# Side-chain substitutions in a nanobody against a biotin carboxyl carrier protein

The target, an Enterococcus acetyl-CoA carboxylase biotin carboxyl carrier protein subunit: MKNYEVTVDGQLYQVILKELTEEAAQNITKKSAVEKTNRMTHMTESAENMPIPAPMAGTILSICVRVGDSVKKGDTLCILEAMKMETPVVSPKDSTIFSINVSENQNVESNQLLMMM

The starting nanobody: QVQLQESGGGSVQAGGSLTLSCAASGYISSFNMTGWFRQAPGKENEGVAAIWNNSDPATYADSVKGRFTISRDNAKDTVYLRMNSLKPEDTAIYYCASLQFDYSSGLWEDYWGQGTQVTVSS

Folding the sequences together gives this model.
Amino acid sequence: MKNYEVTVDGQLYQVILKELTEEAAQNITKKSAVEKTNRMTHMTESAENMPIPAPMAGTILSICVRVGDSVKKGDTLCILEAMKMETPVVSPKDSTIFSINVSENQNVESNQLLMMM
Amino acid sequence: QVQLQESGGGSVQAGGSLTLSCAASGYISSFNMTGWFRQAPGKENEGVAAIWNNSDPATYADSVKGRFTISRDNAKDTVYLRMNSLKPEDTAIYYCASLQFDYSSGLWEDYWGQGTQVTVSS
């Protein structure tokens, strides 16, 4: 099992990139869940990430930000086309873009995750 | 729960003006978008204009740019659509819709008014 460490703003995240069968995952999860949960909880407690889901179904016309960008409340994150209208999806708060989970020209459904901040 | 009440619809001659109002009541999220949508007889529902509660850029459909203006009065929890230079093609039922972000679920919830008729005569 390989662990990957990702540093974001001085915080360490432990990521496991191995897919397991349900049976193997259950055995491993029971033994290490307490240790991993405690470390993951402590490590992620200082990273208050907020999901930004799509407000409606449509097509992503453009992505206006990059991972690591600082944004202010009301800044445009991406442009969504729905019902013949190009609607900016804006930031609810001052924050930093943690991840972008969609691509330009991608179709999205209502409440599909667009990015994390 | 959010309730939306539209008002201001009616009949007007081509070239005239109307102002629609959408009053919201109930628990209103601090992160929401309110918009106007319309459906003409025999046509698909289409967006008209939308405005975020926390941002200045309003959005308009190409067919109404320069003629319609959307605005928000936060003290009254009301969104307005000022419609100028009305054309017969603007005849439709106009629906107010509000997309409210629920922080506890992390999801958007949509709320719709009952619609208000706008009729533009030649």

The site comprises the target's strand segments Met50–Ala54 and Met85–Val90, with loop residues including Pro55, Met56, Lys73, Met83, Ser91, Pro92 and Asn111. It is rich in methionine, proline and valine. Numbering is sequential along each chain, without an antibody numbering scheme.

All structures and effects here come from comparing computer predictions, and none is measured. Each variant is judged against the parent, the best design up to that point.

## 1. L107R

Computed binding is essentially unchanged by L107R. In the binder's CDR3, arginine lies against target Asn111 just as leucine does, and its charge finds no new partner.

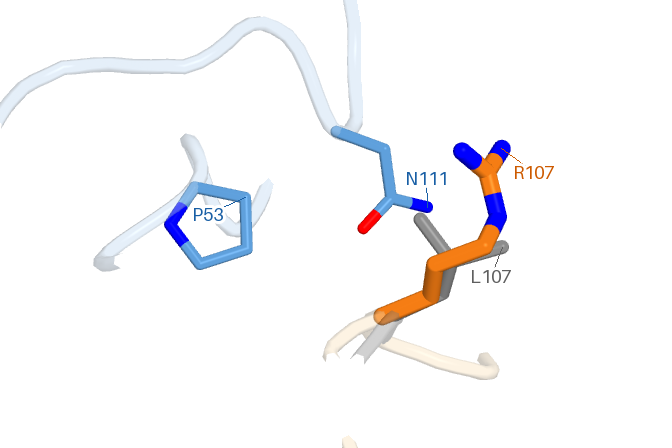
L107R near target Pro53 and Asn111, with the old side chain gray, the new one orange and target residues blue. The close-ups each come from a single predicted structure, whose polar contacts are dashed; a bond that most other predictions lack is treated as absent in the text.

## 2. W52F

With W52F, computed binding goes down. The binder's Trp52, in CDR2, touches target Val90 and hydrogen-bonds to the backbone of target Pro88. Phenylalanine keeps the Val90 contact but has no ring NH to donate, which probably explains the loss.

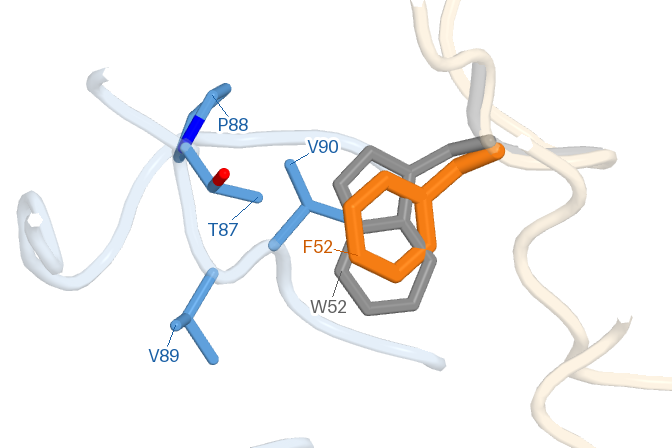
W52F beside target Thr87, Pro88, Val89 and Val90.

## 3. F31L

F31L leaves computed binding about level. The binder's Phe31, in CDR1, covers target Val90 and Pro92, whereas leucine reaches only Pro92. Changes nearby may compensate, including a new hydrogen bond from binder Ser30 to target Lys73.

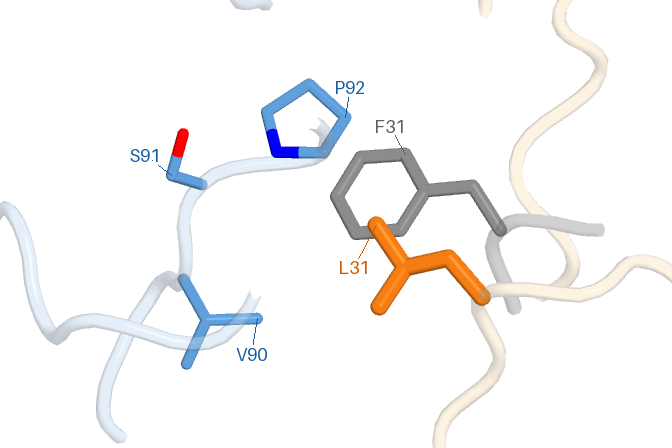
F31L beside target Val90, Ser91 and Pro92.

## 4. M33I

Computed binding holds steady with M33I. The binder's Met33, in CDR1, rests on target Thr87, which the shorter, branched isoleucine only grazes. Either that contact matters little or gains elsewhere offset it, such as binder Leu99 meeting target Met56.

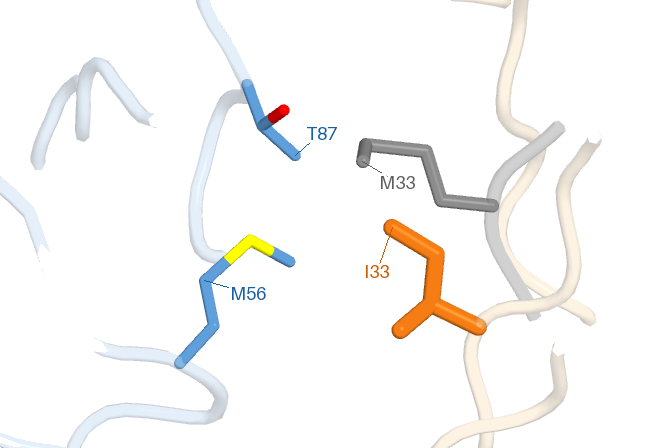
M33I with target Met56 and Thr87.

## 5. F101Y

F101Y sends computed binding up. Both rings, in the binder's CDR3, lie against target Met50 and Pro53, but tyrosine also hydrogen-bonds to the backbone of target Pro51. The added hydroxyl likely supplies the gain by finding a partner while the ring keeps its packing. This variant becomes the parent.

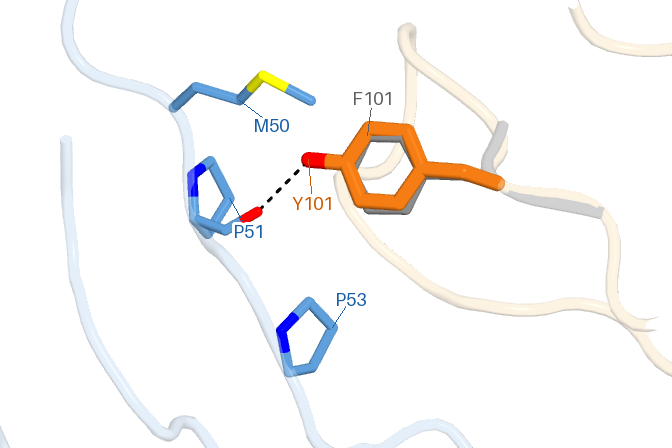
F101Y near target Met50, Pro51 and Pro53, with the old binder laid onto the new pose.

## 6. L99F

Computed binding goes up with L99F. The binder's Leu99, in CDR3, touches target Pro55, and phenylalanine extends to Met56 as well. A broad ring suits these nonpolar side chains, and the extra coverage apparently outweighs a lost contact between binder Asn45 and target Met83. The parent now carries F101Y and L99F.

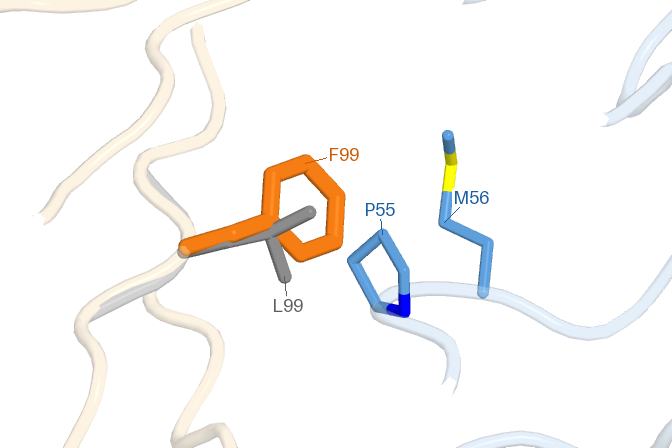
L99F beside target Pro55 and Met56.

## 7. F31Y

F31Y makes little difference to computed binding. Tyrosine retains target Pro92, reaches Met50 and Ile52, and trades packing against Val90 for a hydrogen bond to its backbone. Meanwhile, binder Asn54 loses its bond to the backbone of target Ser91. New contacts need not add up to a net gain.

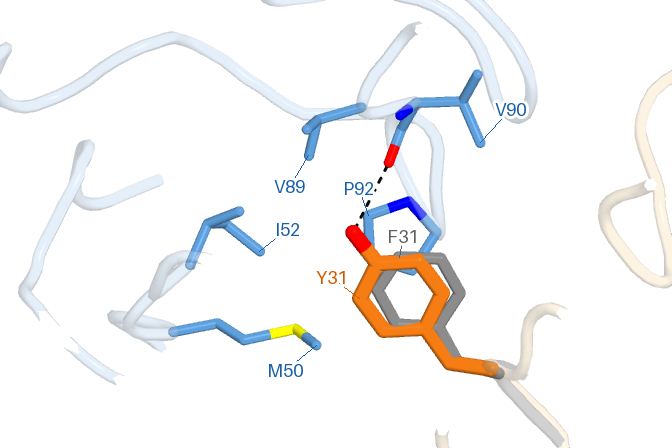
F31Y among target Met50, Ile52, Val89, Val90 and Pro92.

## 8. P57L

After P57L, computed binding stays about the same. The binder's Pro57, in CDR2, has no lasting contact with the target, while leucine reaches target Pro88. This extra nonpolar contact seems to contribute little.

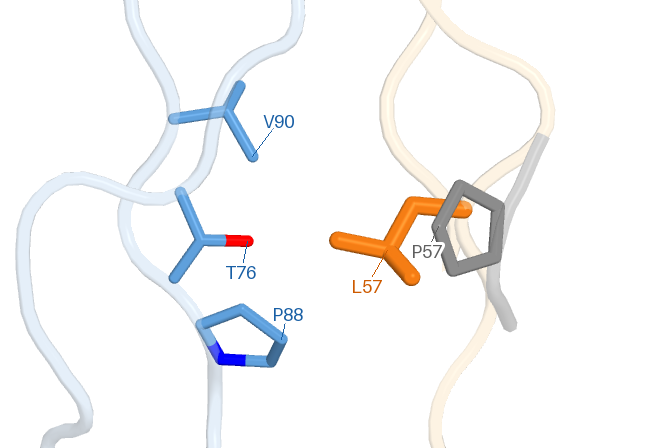
P57L near target Thr76, Pro88 and Val90.

## 9. L107R

On the current parent, L107R again leaves computed binding level. Both side chains touch target Asn111, suggesting that this contact tolerates either a nonpolar residue or a long, charged one.

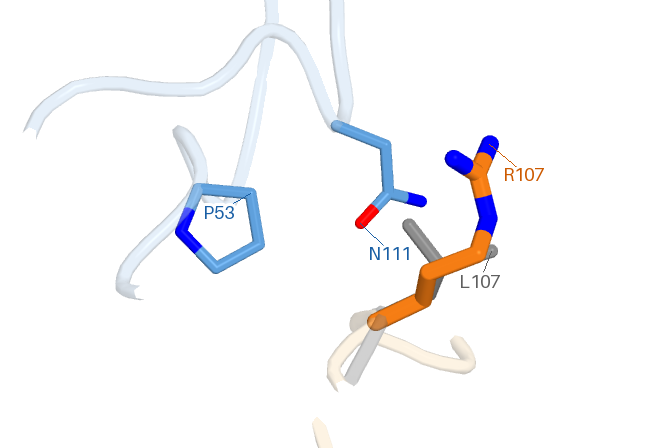
L107R beside target Pro53 and Asn111.

## 10. N54V

Computed binding hardly moves with N54V. The binder's Asn54, in CDR2, leans on target Lys73 and hydrogen-bonds to the backbone of target Ser91. Valine preserves only the Lys73 contact, so the bond appears dispensable.

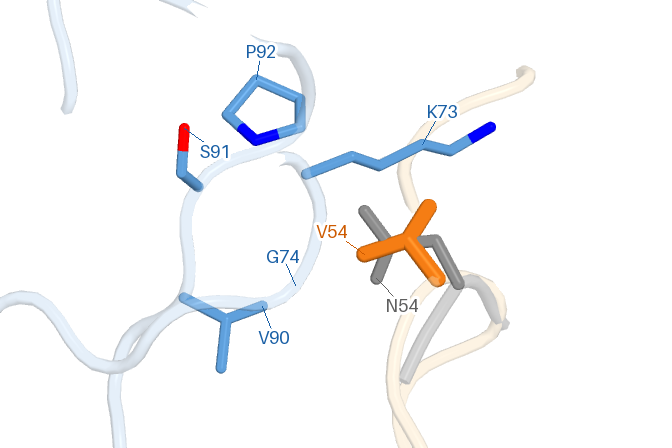
N54V near target Lys73, Gly74, Val90, Ser91 and Pro92.

## 11. Y101S

With Y101S, computed binding goes down sharply. Serine makes no stable target contact, giving up tyrosine's packing against target Met50 and its bond to the Pro51 backbone. Binder Phe99 also loses target Pro55. The hydroxyl seems useful only when a ring carries it far enough.

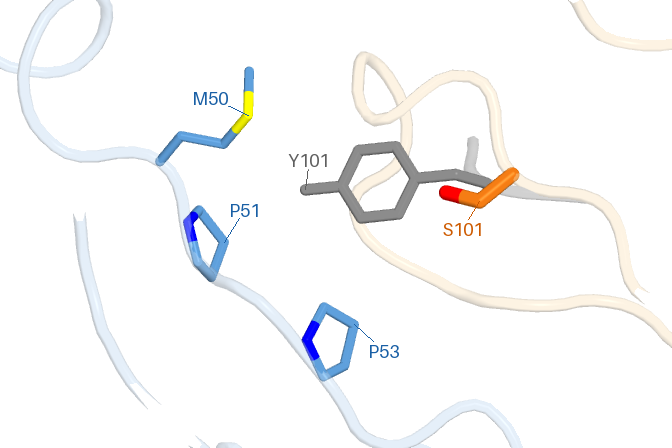
Y101S with target Met50, Pro51 and Pro53.

## 12. F31N

F31N drives computed binding far down. Asparagine touches target Pro92 but not Val90, and binder Phe99 loses target Pro55. Leucine also gives up Val90, without penalty on the earlier parent, so the likelier problem is a polar amide against this nonpolar patch.

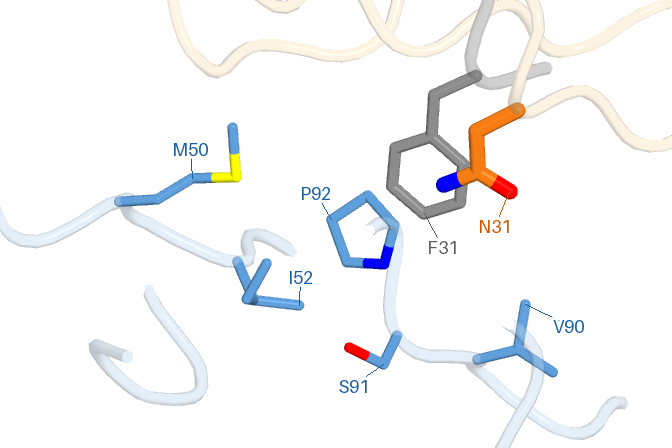
F31N among target Met50, Ile52, Val90, Ser91 and Pro92.

## 13. N32S

N32S has no clear effect on computed binding. Neither asparagine nor serine holds a contact with the target from this CDR1 position. The neighboring binder Phe31 picks up target Met50, with no evident benefit.

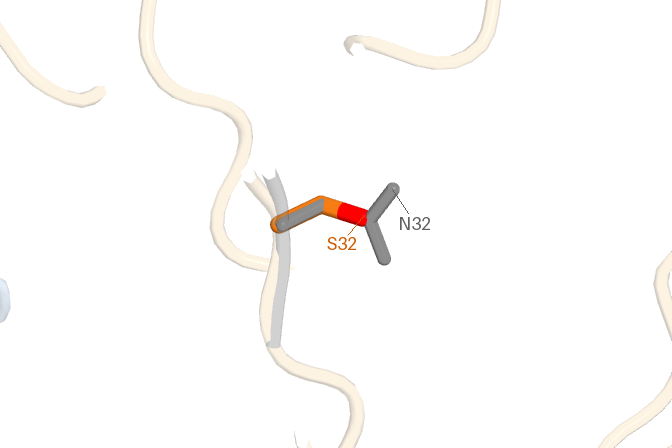
N32S, with no target residue close enough to be drawn.

## 14. Y101W

Computed binding goes down steeply with Y101W. Tryptophan touches target Met50 and Pro53 but lacks the bond to the Pro51 backbone. The original phenylalanine lacks it too, so bulk may add to the damage: the larger ring could unsettle CDR3, where binder Phe99 loses target Pro55.

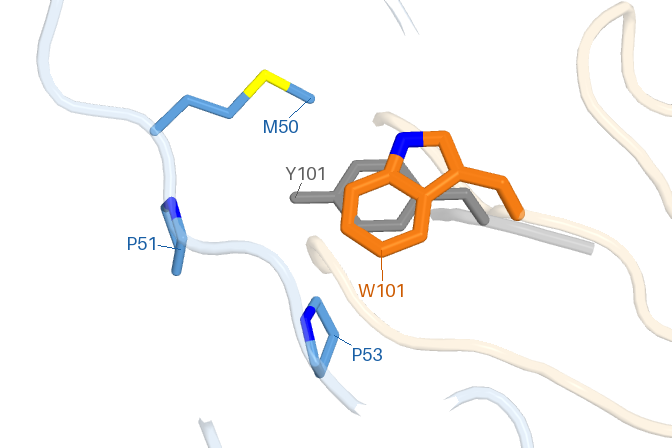
Y101W beside target Met50, Pro51 and Pro53.

## 15. W108F

W108F keeps computed binding near the parent's level. The binder's Trp108, in CDR3, lies against target Pro53 and Pro55 and hydrogen-bonds to the Pro53 backbone, while its own backbone bonds to target Asn111. Phenylalanine retains all but the bond to Pro53, suggesting that the ring's packing matters more than its NH.

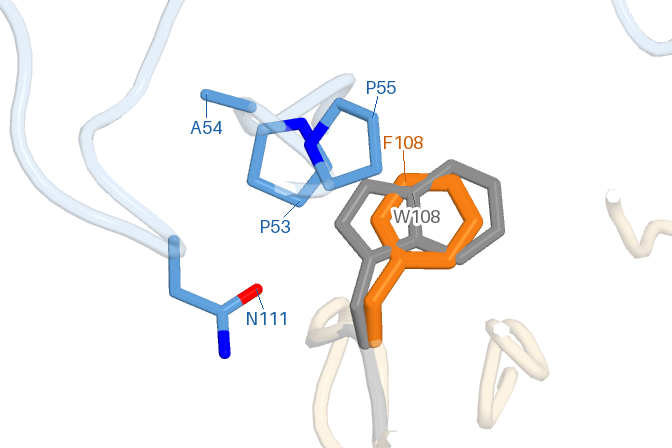
W108F with target Pro53, Ala54, Pro55 and Asn111.

## 16. F31S

Under F31S, computed binding goes down by a large margin. Serine keeps only target Pro92, and binder Phe99 again loses target Pro55. New hydrogen bonds from binder Ser30 and Tyr103 do not make up the difference. Like asparagine, serine probably offers too little nonpolar surface here.

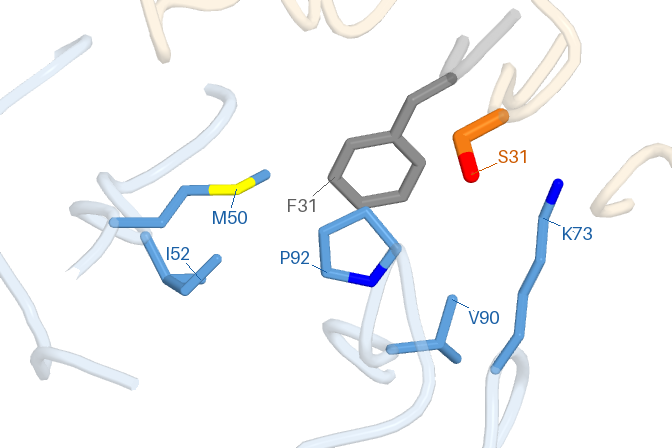
F31S near target Met50, Ile52, Lys73, Val90 and Pro92.

## 17. W108Y

W108Y brings computed binding down. Tyrosine keeps target Pro53, Pro55 and the bond to Asn111, and adds Ala54. It loses the bond to the Pro53 backbone, but so does the tolerated phenylalanine. The contacts do not settle the cause, though a poorly accommodated hydroxyl is one possibility.

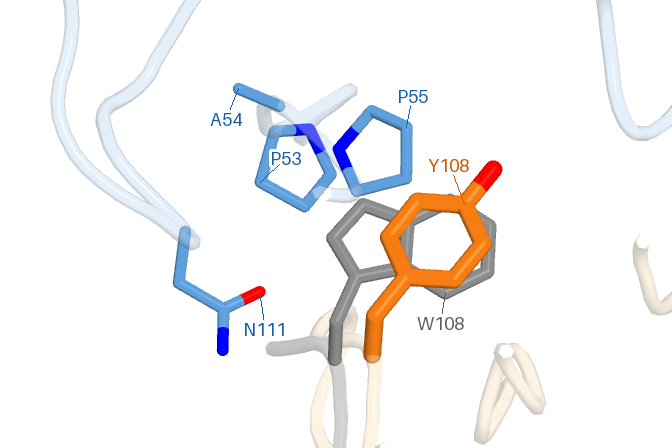
W108Y beside target Pro53, Ala54, Pro55 and Asn111.

## The resulting design

The best design is variant 6, carrying L99F and F101Y: QVQLQESGGGSVQAGGSLTLSCAASGYISSFNMTGWFRQAPGKENEGVAAIWNNSDPATYADSVKGRFTISRDNAKDTVYLRMNSLKPEDTAIYYCASFQYDYSSGLWEDYWGQGTQVTVSS

Its computed binding is far above that of the starting nanobody, and its interface is predicted with confidence.

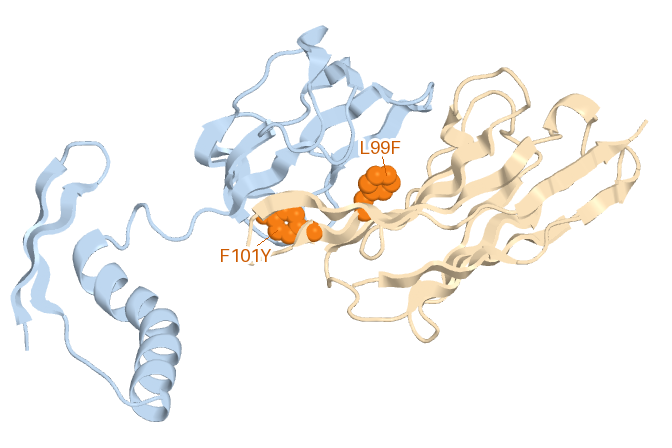
The final complex, with the target pale blue, the binder pale orange and the side chains that differ from the start as orange spheres.

## What this target wants from a binder

The predictions favor aromatic side chains over the target's methionines and prolines, supported by particular hydrogen bonds to its backbone. In the binder's CDR3, position 101 does best with tyrosine, which covers target Met50 and bonds to Pro51. Position 99 prefers phenylalanine to leucine, spanning target Pro55 and Met56, and position 108 accepts tryptophan or phenylalanine against target Pro53 and Pro55.

In CDR2, tryptophan is favored at 52, where it bonds to the backbone of target Pro88. In CDR1, position 31 calls for a sizable hydrophobic or aromatic side chain beside target Pro92, whether phenylalanine, leucine or tyrosine. Binder positions 32, 33, 54, 57 and 107 tolerate the substitutions tried. Framework Phe37 and Gly47 contact target Met83, but their importance is untested.

The choices the predictions disfavor are small polar residues at binder position 31, serine or tryptophan at 101, phenylalanine at 52 and tyrosine at 108.